Engineer: The target is an HNH endonuclease, or possibly one domain of it, and the binder is a nanobody.

Target sequence: MKLEVELIPRPCWNKNLRKLLKANRWNQISKSVREAANHKCEICNAECEKLEAHEQWAYDDENHVQSLKRVIAVCPDCHHVIHLGATQKRLGFKAYMEALEHYKKVNNYDDKKVKEEIEKASALYRKRSEFTDWSFNEESFEKNGILKTYFKNN

Starting nanobody, numbered sequentially along the chain: EVQLVESGGGLVQPGGSLRLSCAASGFTLGNLDIAWFRQAPGKEREFVAESFLGLAFYYGASVVGRFTMSRDDSKNTVYLQMNSLRAEDTAVYYCAADTSYEDGEDEYYWGQGTLVTVSS

Here is the predicted structure of the unmutated complex.
């Protein structure tokens, strides 16, 4: 599995599973995914005593539909690369630079390739963020075992 | 207390060059996405340049190839190098910082602006 910078479009912010689902259900999903990974990051394969659950999303850019691909368990170092924007702003410049080093190491990238990949992720983010009418593919939740009763207000 | 202060504006002849600076206090610029905007009298604010995720740089169509953005984290300052200036580049230039991230507070900061006048 390839380590990628995964930028959430601005209009899709605050619509992650942790916010959408009842807390006990999110905790159950997170624990199940982390236990199934058996202390091994699903992206870089590093042994890690404390994995983190990560939501992978797909975007239909023509119809503005956001779909849940899967929930995976990742080490903190991979998670910081995935959410590079949050890493930079919330954790700061040192954490951002460490994330870039990990990104190079895991993918065997040089600085030029890292820049190219960040530019591609940024371009997608900018384009997708122009739309305010993103909706969810409801079937994608069911494919991941996430029932409608798991959502707040159900 | 967060402040952005632009400097380096002034009067310049067409074809000339200027370098604008945006100095930050109260936060570390390395943590932020920074952009330059400009506003000519009676016109809407126009995007000029952006430093995004530390490594991506974007430029408005009217300035690409002539303007270059850079940053110096040791001085907590970003720069806009403006070459081959034209009369239509006359404007007040602003820097802006975006501190927003998912699940965080939505915060955006503006400098006071620096005037650039391109005239014969």
């Amino acid at each position: 599995m390839k380590l990628e910078v995964e930028l959430i479009p601005r209009p899709c912010w605050n619509k992650n599973l942790r916010k959408l689902l009842k807390a006990n259900r999110w905790n159950q999903i997170s624990k199940s995914v982390r236990e199934a990974a058996n202390h091994k990051c699903e992206i870089c394969n590093a042994e890690c005593e404390k994995l983190e659950a990560h939501e992978q999303w797909a975007y239909d850019d023509e119809n503005h539909v956001q779909s849940l691909k899967r929930v995976i368990a990742v080490c903190p170092d991979c998670h910081h690369v995935i959410h590079l924007g949050a890493t930079q702003k919330r954790l700061g410049f040192k954490a951002y630079m460490e994330a870039l080093e990990h990104y190079k190491k895991v993918n065997n990238y040089d600085d030029k390739k890292v820049k190219e990949e960040i530019e591609k992720a940024s371009a997608l983010y900018r384009k997708r963020s122009e739309f305010t009418d993103w909706s969810f593919n409801e079937e994608s939740f069911e494919k991941n075992g996430i029932l409608k009763t798991y959502f707040k207000n159900n | 207390e967060v402040q952005l202060v632009e400097s380096g504006g002034g009067l310049v002849q067409p074809g000339g060059s200027l370098r604008l600076s945006c100095a930050a206090s109260g936060f570390t610029l390395g943590n932020l996405d920074i952009a330059w905007f400009r506003q000519a009298p009676g016109k809407e604010r126009e995007f000029v340049a952006e430093s995004f995720l530390g490594l991506a740089f974007y430029y408005g169509a009217s300035v690409v190839g002539r303007f270059t953005m850079s940053r110096d984290d040791s001085k907590n300052t970003v720069y806009l190098q403006m070459n081959s200036l034209r009369a239509e580049d006359t404007a007040v230039y602003y820097c802006a910082a975006d501190t927003s991230y998912e699940d965080g507070e939505d915060e955006y900061y503006w400098g006071q602006g620096t005037l650039v006048t391109v005239s014969s």

What is the site like?

Analyst: It is largely helical, with adjoining loops. The target offers basic residues such as Arg10, Lys89, Arg90 and Arg126, alongside nonpolar or aromatic ones such as Leu7, Trp13, Phe93, Tyr96 and Ile118. All structures and binding effects here are computed predictions, not measurements.

Engineer: The first step is E50D, in the binder's CDR2. What happens?

Analyst: It is predicted to weaken binding. Glu50 forms a salt bridge with target Arg126, and so does Asp50. The contacts don't explain the loss, though the shorter side chain may hold that bridge less comfortably.

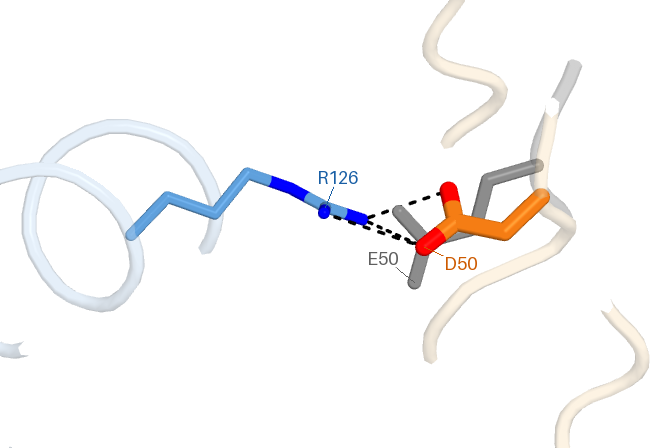
E50D beside target Arg126, with the old side chain gray, the new one orange and target residues blue. Each close-up shows one of several predicted models, with close polar atoms joined by dashes; a bond that most other predictions lack is treated as absent in the text.

Engineer: What about D33G, in CDR1?

Analyst: This variant is predicted to bind much more weakly. Asp33 rests against target Lys89 and pairs with its charge. Glycine can do neither, which may explain the loss, but the variant has no reliable pose to inspect.

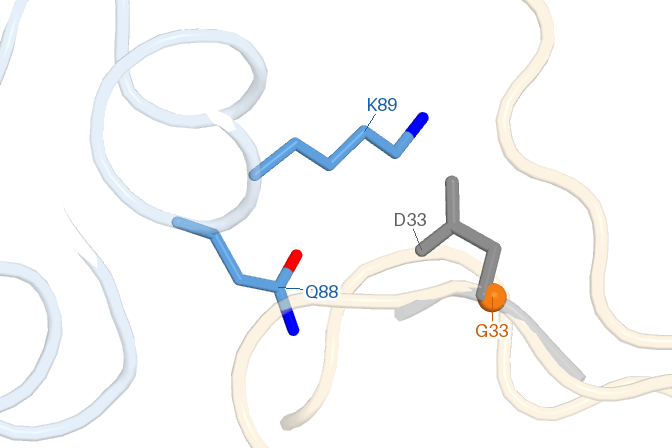
D33G, overlaid on the earlier pose, near target Gln88 and Lys89.

Engineer: And G30N in CDR1 together with L55E in CDR2?

Analyst: The modelled interface deteriorates sharply. Gly30's backbone hydrogen-bonds to target Gln88, while Leu55 lies against target Ile118. A carboxylate may suit that nonpolar neighbor poorly, but the new pose is uncertain and neither replacement can be blamed alone.

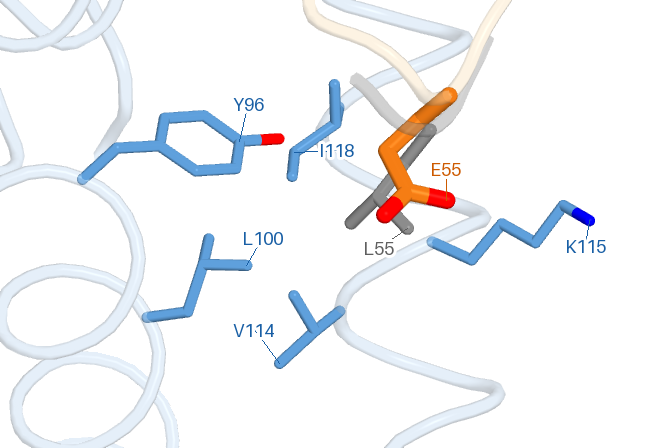
L55E near target Tyr96, Lys115 and Ile118.

Engineer: How does F52G, in CDR2, fare?

Analyst: It is predicted to be very harmful. Phe52 covers target Leu7, Ser122 and Tyr125, whereas Gly52 offers only a backbone hydrogen bond to target Gln88. The loop's contacts shift, with binder Leu53 losing target Ile118 and its hydrogen bond to Tyr96. A side chain at 52 probably helps seat the loop.

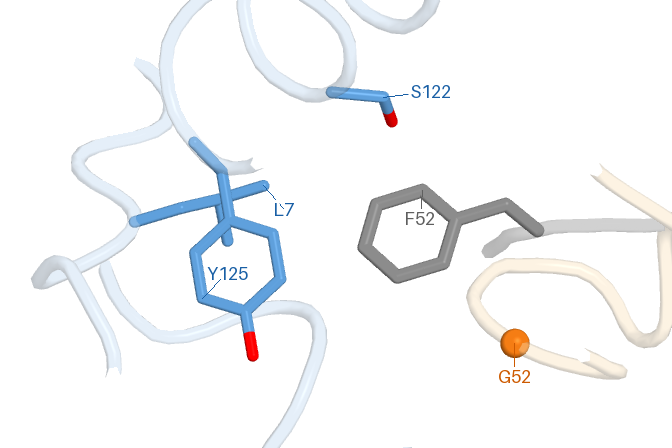
F52G with target Leu7, Ser122 and Tyr125.

Engineer: What does S100E do in CDR3?

Analyst: Binding is predicted to weaken greatly. Ser100 hydrogen-bonds to target Arg10, touches Trp13, and bonds to Lys89 through its own backbone. Glutamate would complement those basic neighbors but may be too large for the spot. With no dependable pose, that remains an inference.

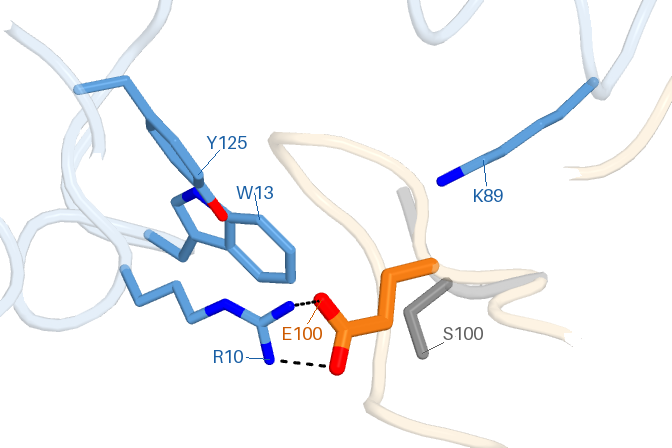
S100E among target Arg10, Trp13 and Lys89.

Engineer: What about D33N?

Analyst: It is predicted to bind far more weakly, and its placement is unresolved. Asparagine keeps roughly the shape of Asp33 but cannot form a salt bridge with target Lys89. Together with the glycine result, this suggests that the charge matters here.

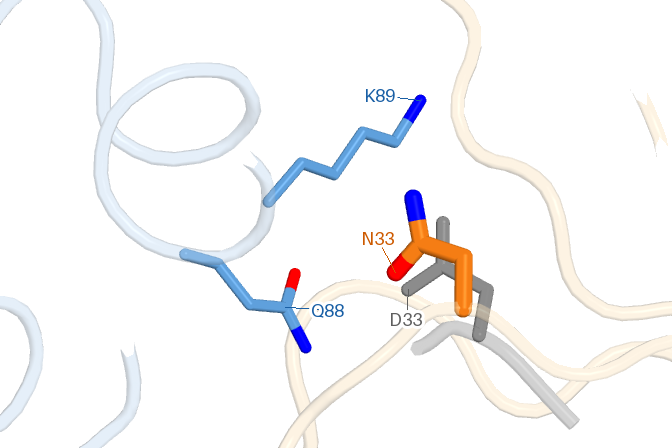
D33N near target Gln88 and Lys89.

Engineer: The next step pairs L53R with A56P, both in CDR2.

Analyst: The pair is predicted to be severely harmful. Leu53 nestles against target Leu7 and Ile118, with a backbone hydrogen bond to Tyr96, while Ala56 only grazes target Glu119 and Ser122. Arginine could bury a charge, and proline could distort the loop. No trustworthy pose emerges, and their effects can't be separated.

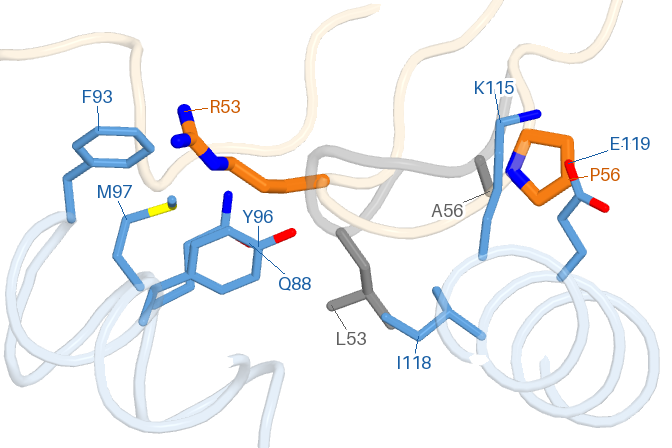
L53R and A56P, overlaid on the earlier pose, near target Tyr96, Ile118 and Glu119.

Engineer: And F52L?

Analyst: The modelled interface improves, and this becomes the running best. Leu52 keeps phenylalanine's contacts with target Ser122 and Tyr125, trading Leu7 for Arg126. The backbones of binder Asn31 and Leu32 gain hydrogen bonds to target Gln88, though binder Glu102 leaves target Ile8. A smaller nonpolar side chain may let the loops settle better.

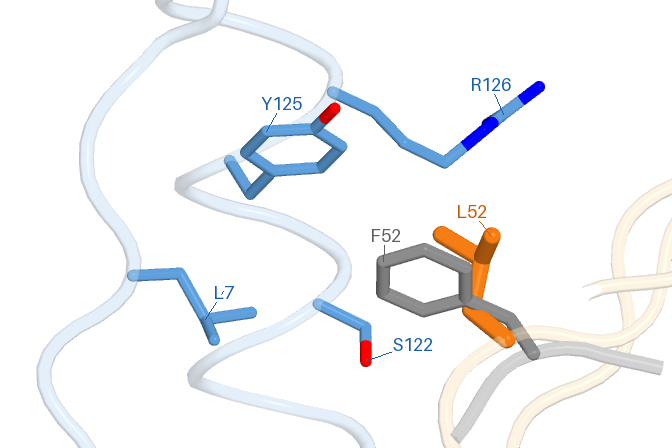
F52L with target Leu7, Ser122, Tyr125 and Arg126.

Engineer: On that background, what do G54L in CDR2 and Y101D in CDR3 do?

Analyst: Together they are predicted to strengthen binding, and both join the running best. Gly54 hardly reaches the target, but Leu54 lies against its Phe93 and Tyr96. Tyr101's packing against target Ala86, Lys89 and Arg90 gives way to a salt bridge from Asp101 to Arg90. Target Lys89 also switches partners, from binder Asp33 to Asp98. Added nonpolar contact and charge pairing are both plausible causes.

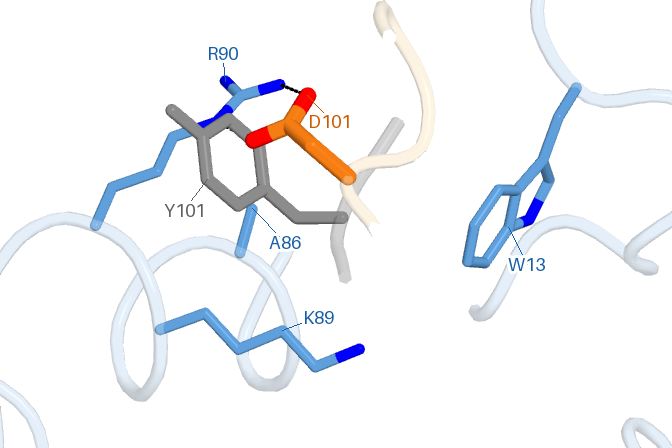
Y101D with target Ala86, Lys89 and Arg90.

Engineer: What follows from A56V?

Analyst: Weaker binding is predicted. Ala56 now touches target Glu119, and valine reaches Ile118 and Ser122 as well. However, binder Leu52 loses target Ser122 and binder Leu55 loses target Ile118, so the added bulk seems to displace its neighbors.

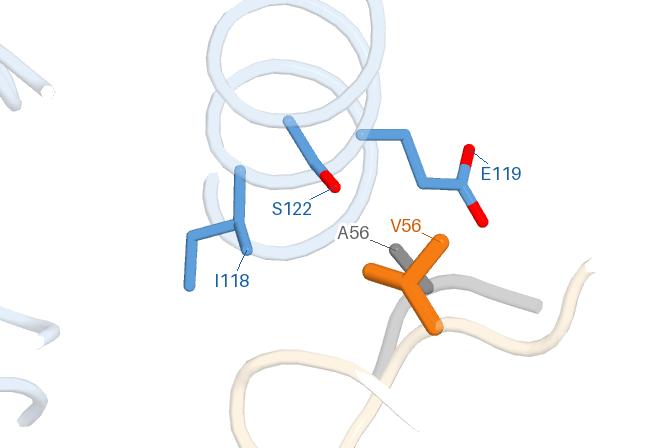
A56V against target Ile118, Glu119 and Ser122.

Engineer: How about Y108L, in CDR3?

Analyst: It is predicted to be harmful. Tyr108 hydrogen-bonds to target Arg10, while leucine lacks the hydroxyl and makes no lasting contact. Binder Gly104 also loses its backbone bond to target Asn14, so the tyrosine may help position the loop.

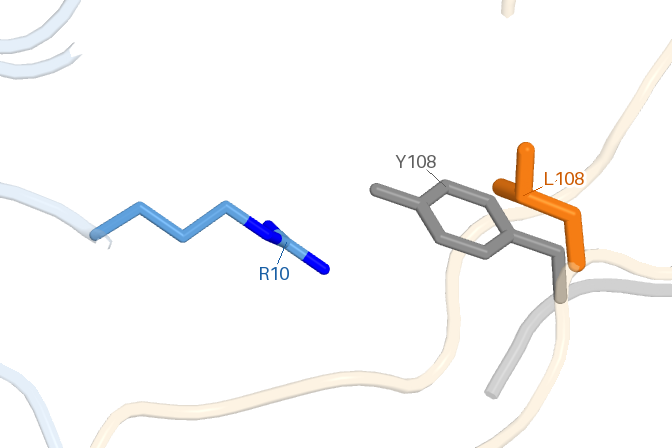
Y108L beside target Arg10.

Engineer: And A56Y combined with D106Q, in CDR3?

Analyst: The modelled interface deteriorates greatly. Tyr56 spreads beyond alanine's contact with target Glu119 onto Ser122 and Ala123, while binder Tyr58 loses its hold on those same residues. Asp106's salt bridge to target Arg10 disappears, and glutamine finds no stable partner. Crowding, lost charge or both could be responsible.

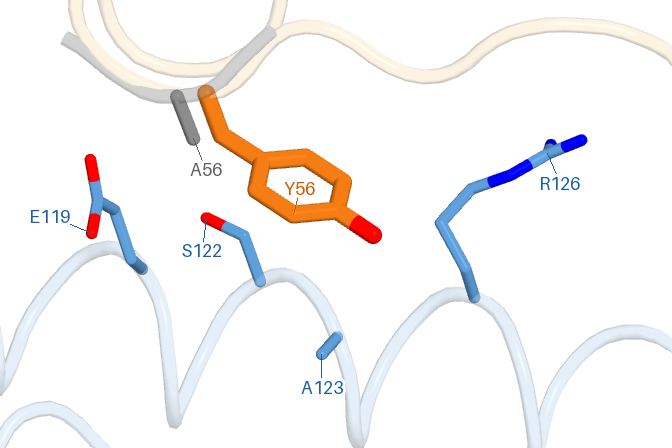
A56Y near target Glu119, Ser122 and Ala123.

Engineer: What does L53F do?

Analyst: It is predicted to weaken binding substantially. Leu53 fits against target Leu7, Leu84 and Ile118. Phenylalanine keeps Leu7 and the backbone bond to Tyr96, but exchanges Leu84 and Ile118 for Gly85, Ser122 and Tyr125. Binder Leu52 loses target Ser122 too. Shape apparently matters here as well as nonpolar character.

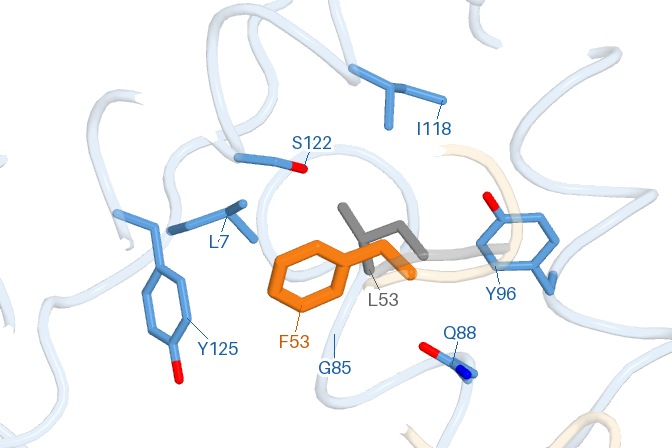
L53F among target Leu7, Ile118, Ser122 and Tyr125.

Engineer: And D101M?

Analyst: It is predicted to be harmless, with about the same binding, so the running best keeps Asp101. Methionine gives up the salt bridge to target Arg90 and leans on Lys89 instead, while binder Asp103 loses contacts with target Asn16 and Lys19. The charge at 101 therefore seems dispensable, perhaps because packing can compensate.

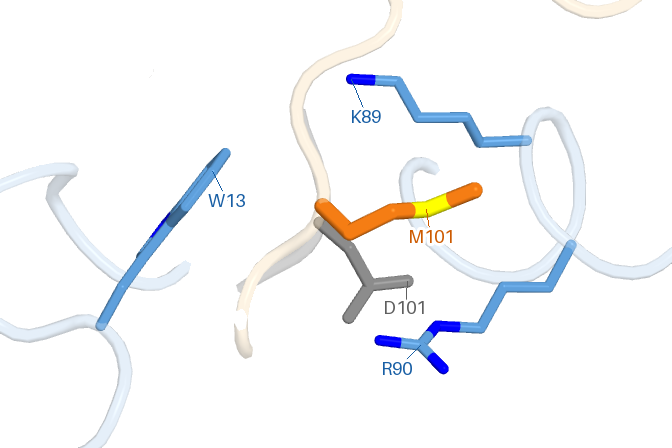
D101M with target Trp13, Lys89 and Arg90.

Engineer: What happens with G30L, L52V and Y58N together?

Analyst: This variant is predicted to bind much more tightly and becomes the running best. Leu30 keeps glycine's backbone bond to target Gln88 and adds packing against Phe93. Val52 retains Ser122 but gives up leucine's contacts with Tyr125 and Arg126. Asn58 still touches target Arg126, and replaces tyrosine's hydrogen bonds to the Glu119 and Ala123 backbones with bonds to Ser122's backbone and side chain.

Binder Asp33 regains target Lys89, and framework Phe47 meets target Arg126. Smaller residues at 52 and 58 may allow a closer fit, but no single replacement can take the credit.

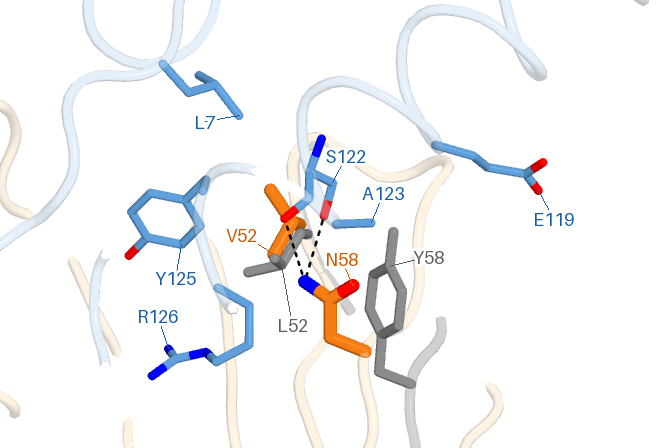
Y58N and L52V near target Ser122, Tyr125 and Arg126.

Engineer: Which design is best overall?

Analyst: That last one, carrying G30L, F52V, G54L, Y58N and Y101D relative to the start. It is predicted to bind far more tightly than the starting nanobody, with a confidently modelled interface.

Final sequence: EVQLVESGGGLVQPGGSLRLSCAASGFTLLNLDIAWFRQAPGKEREFVAESVLLLAFNYGASVVGRFTMSRDDSKNTVYLQMNSLRAEDTAVYYCAADTSDEDGEDEYYWGQGTLVTVSS

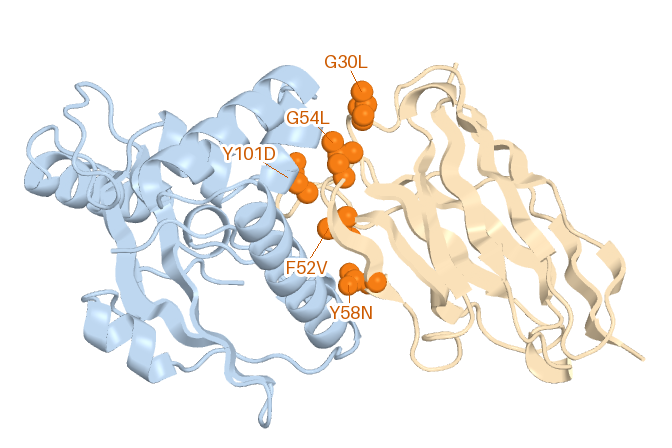
The whole final complex, with the target pale blue, the binder pale orange and side chains that differ from the start as orange spheres.

Engineer: So what does this target want from a binder?

Analyst: The predictions favor acidic side chains facing its basic ones: binder Asp33 at Lys89, Glu50 at Arg126, Asp106 at Arg10, and Asp98 at both Arg10 and Lys89. Binder Tyr108 is also favored beside Arg10, while position 101 accepts aspartate or methionine.

They also favor aliphatic side chains of moderate size. Binder Leu53 sits against target Leu7, Leu84 and Ile118, with Leu55 also on Ile118, and leucine or valine at 52 meets target Ser122. Binder Leu30 and Leu54 cover target Phe93, and binder Asn58 hydrogen-bonds to target Ser122, though support for these three comes only from combined replacements.

The predictions argue for keeping binder Ala56 and Ser100 small. They disfavor removing the charge at 33, shortening Glu50, stripping the side chain from 52 or putting phenylalanine at 53. Charges at 53 or 55 look risky too, although each appears only alongside another replacement.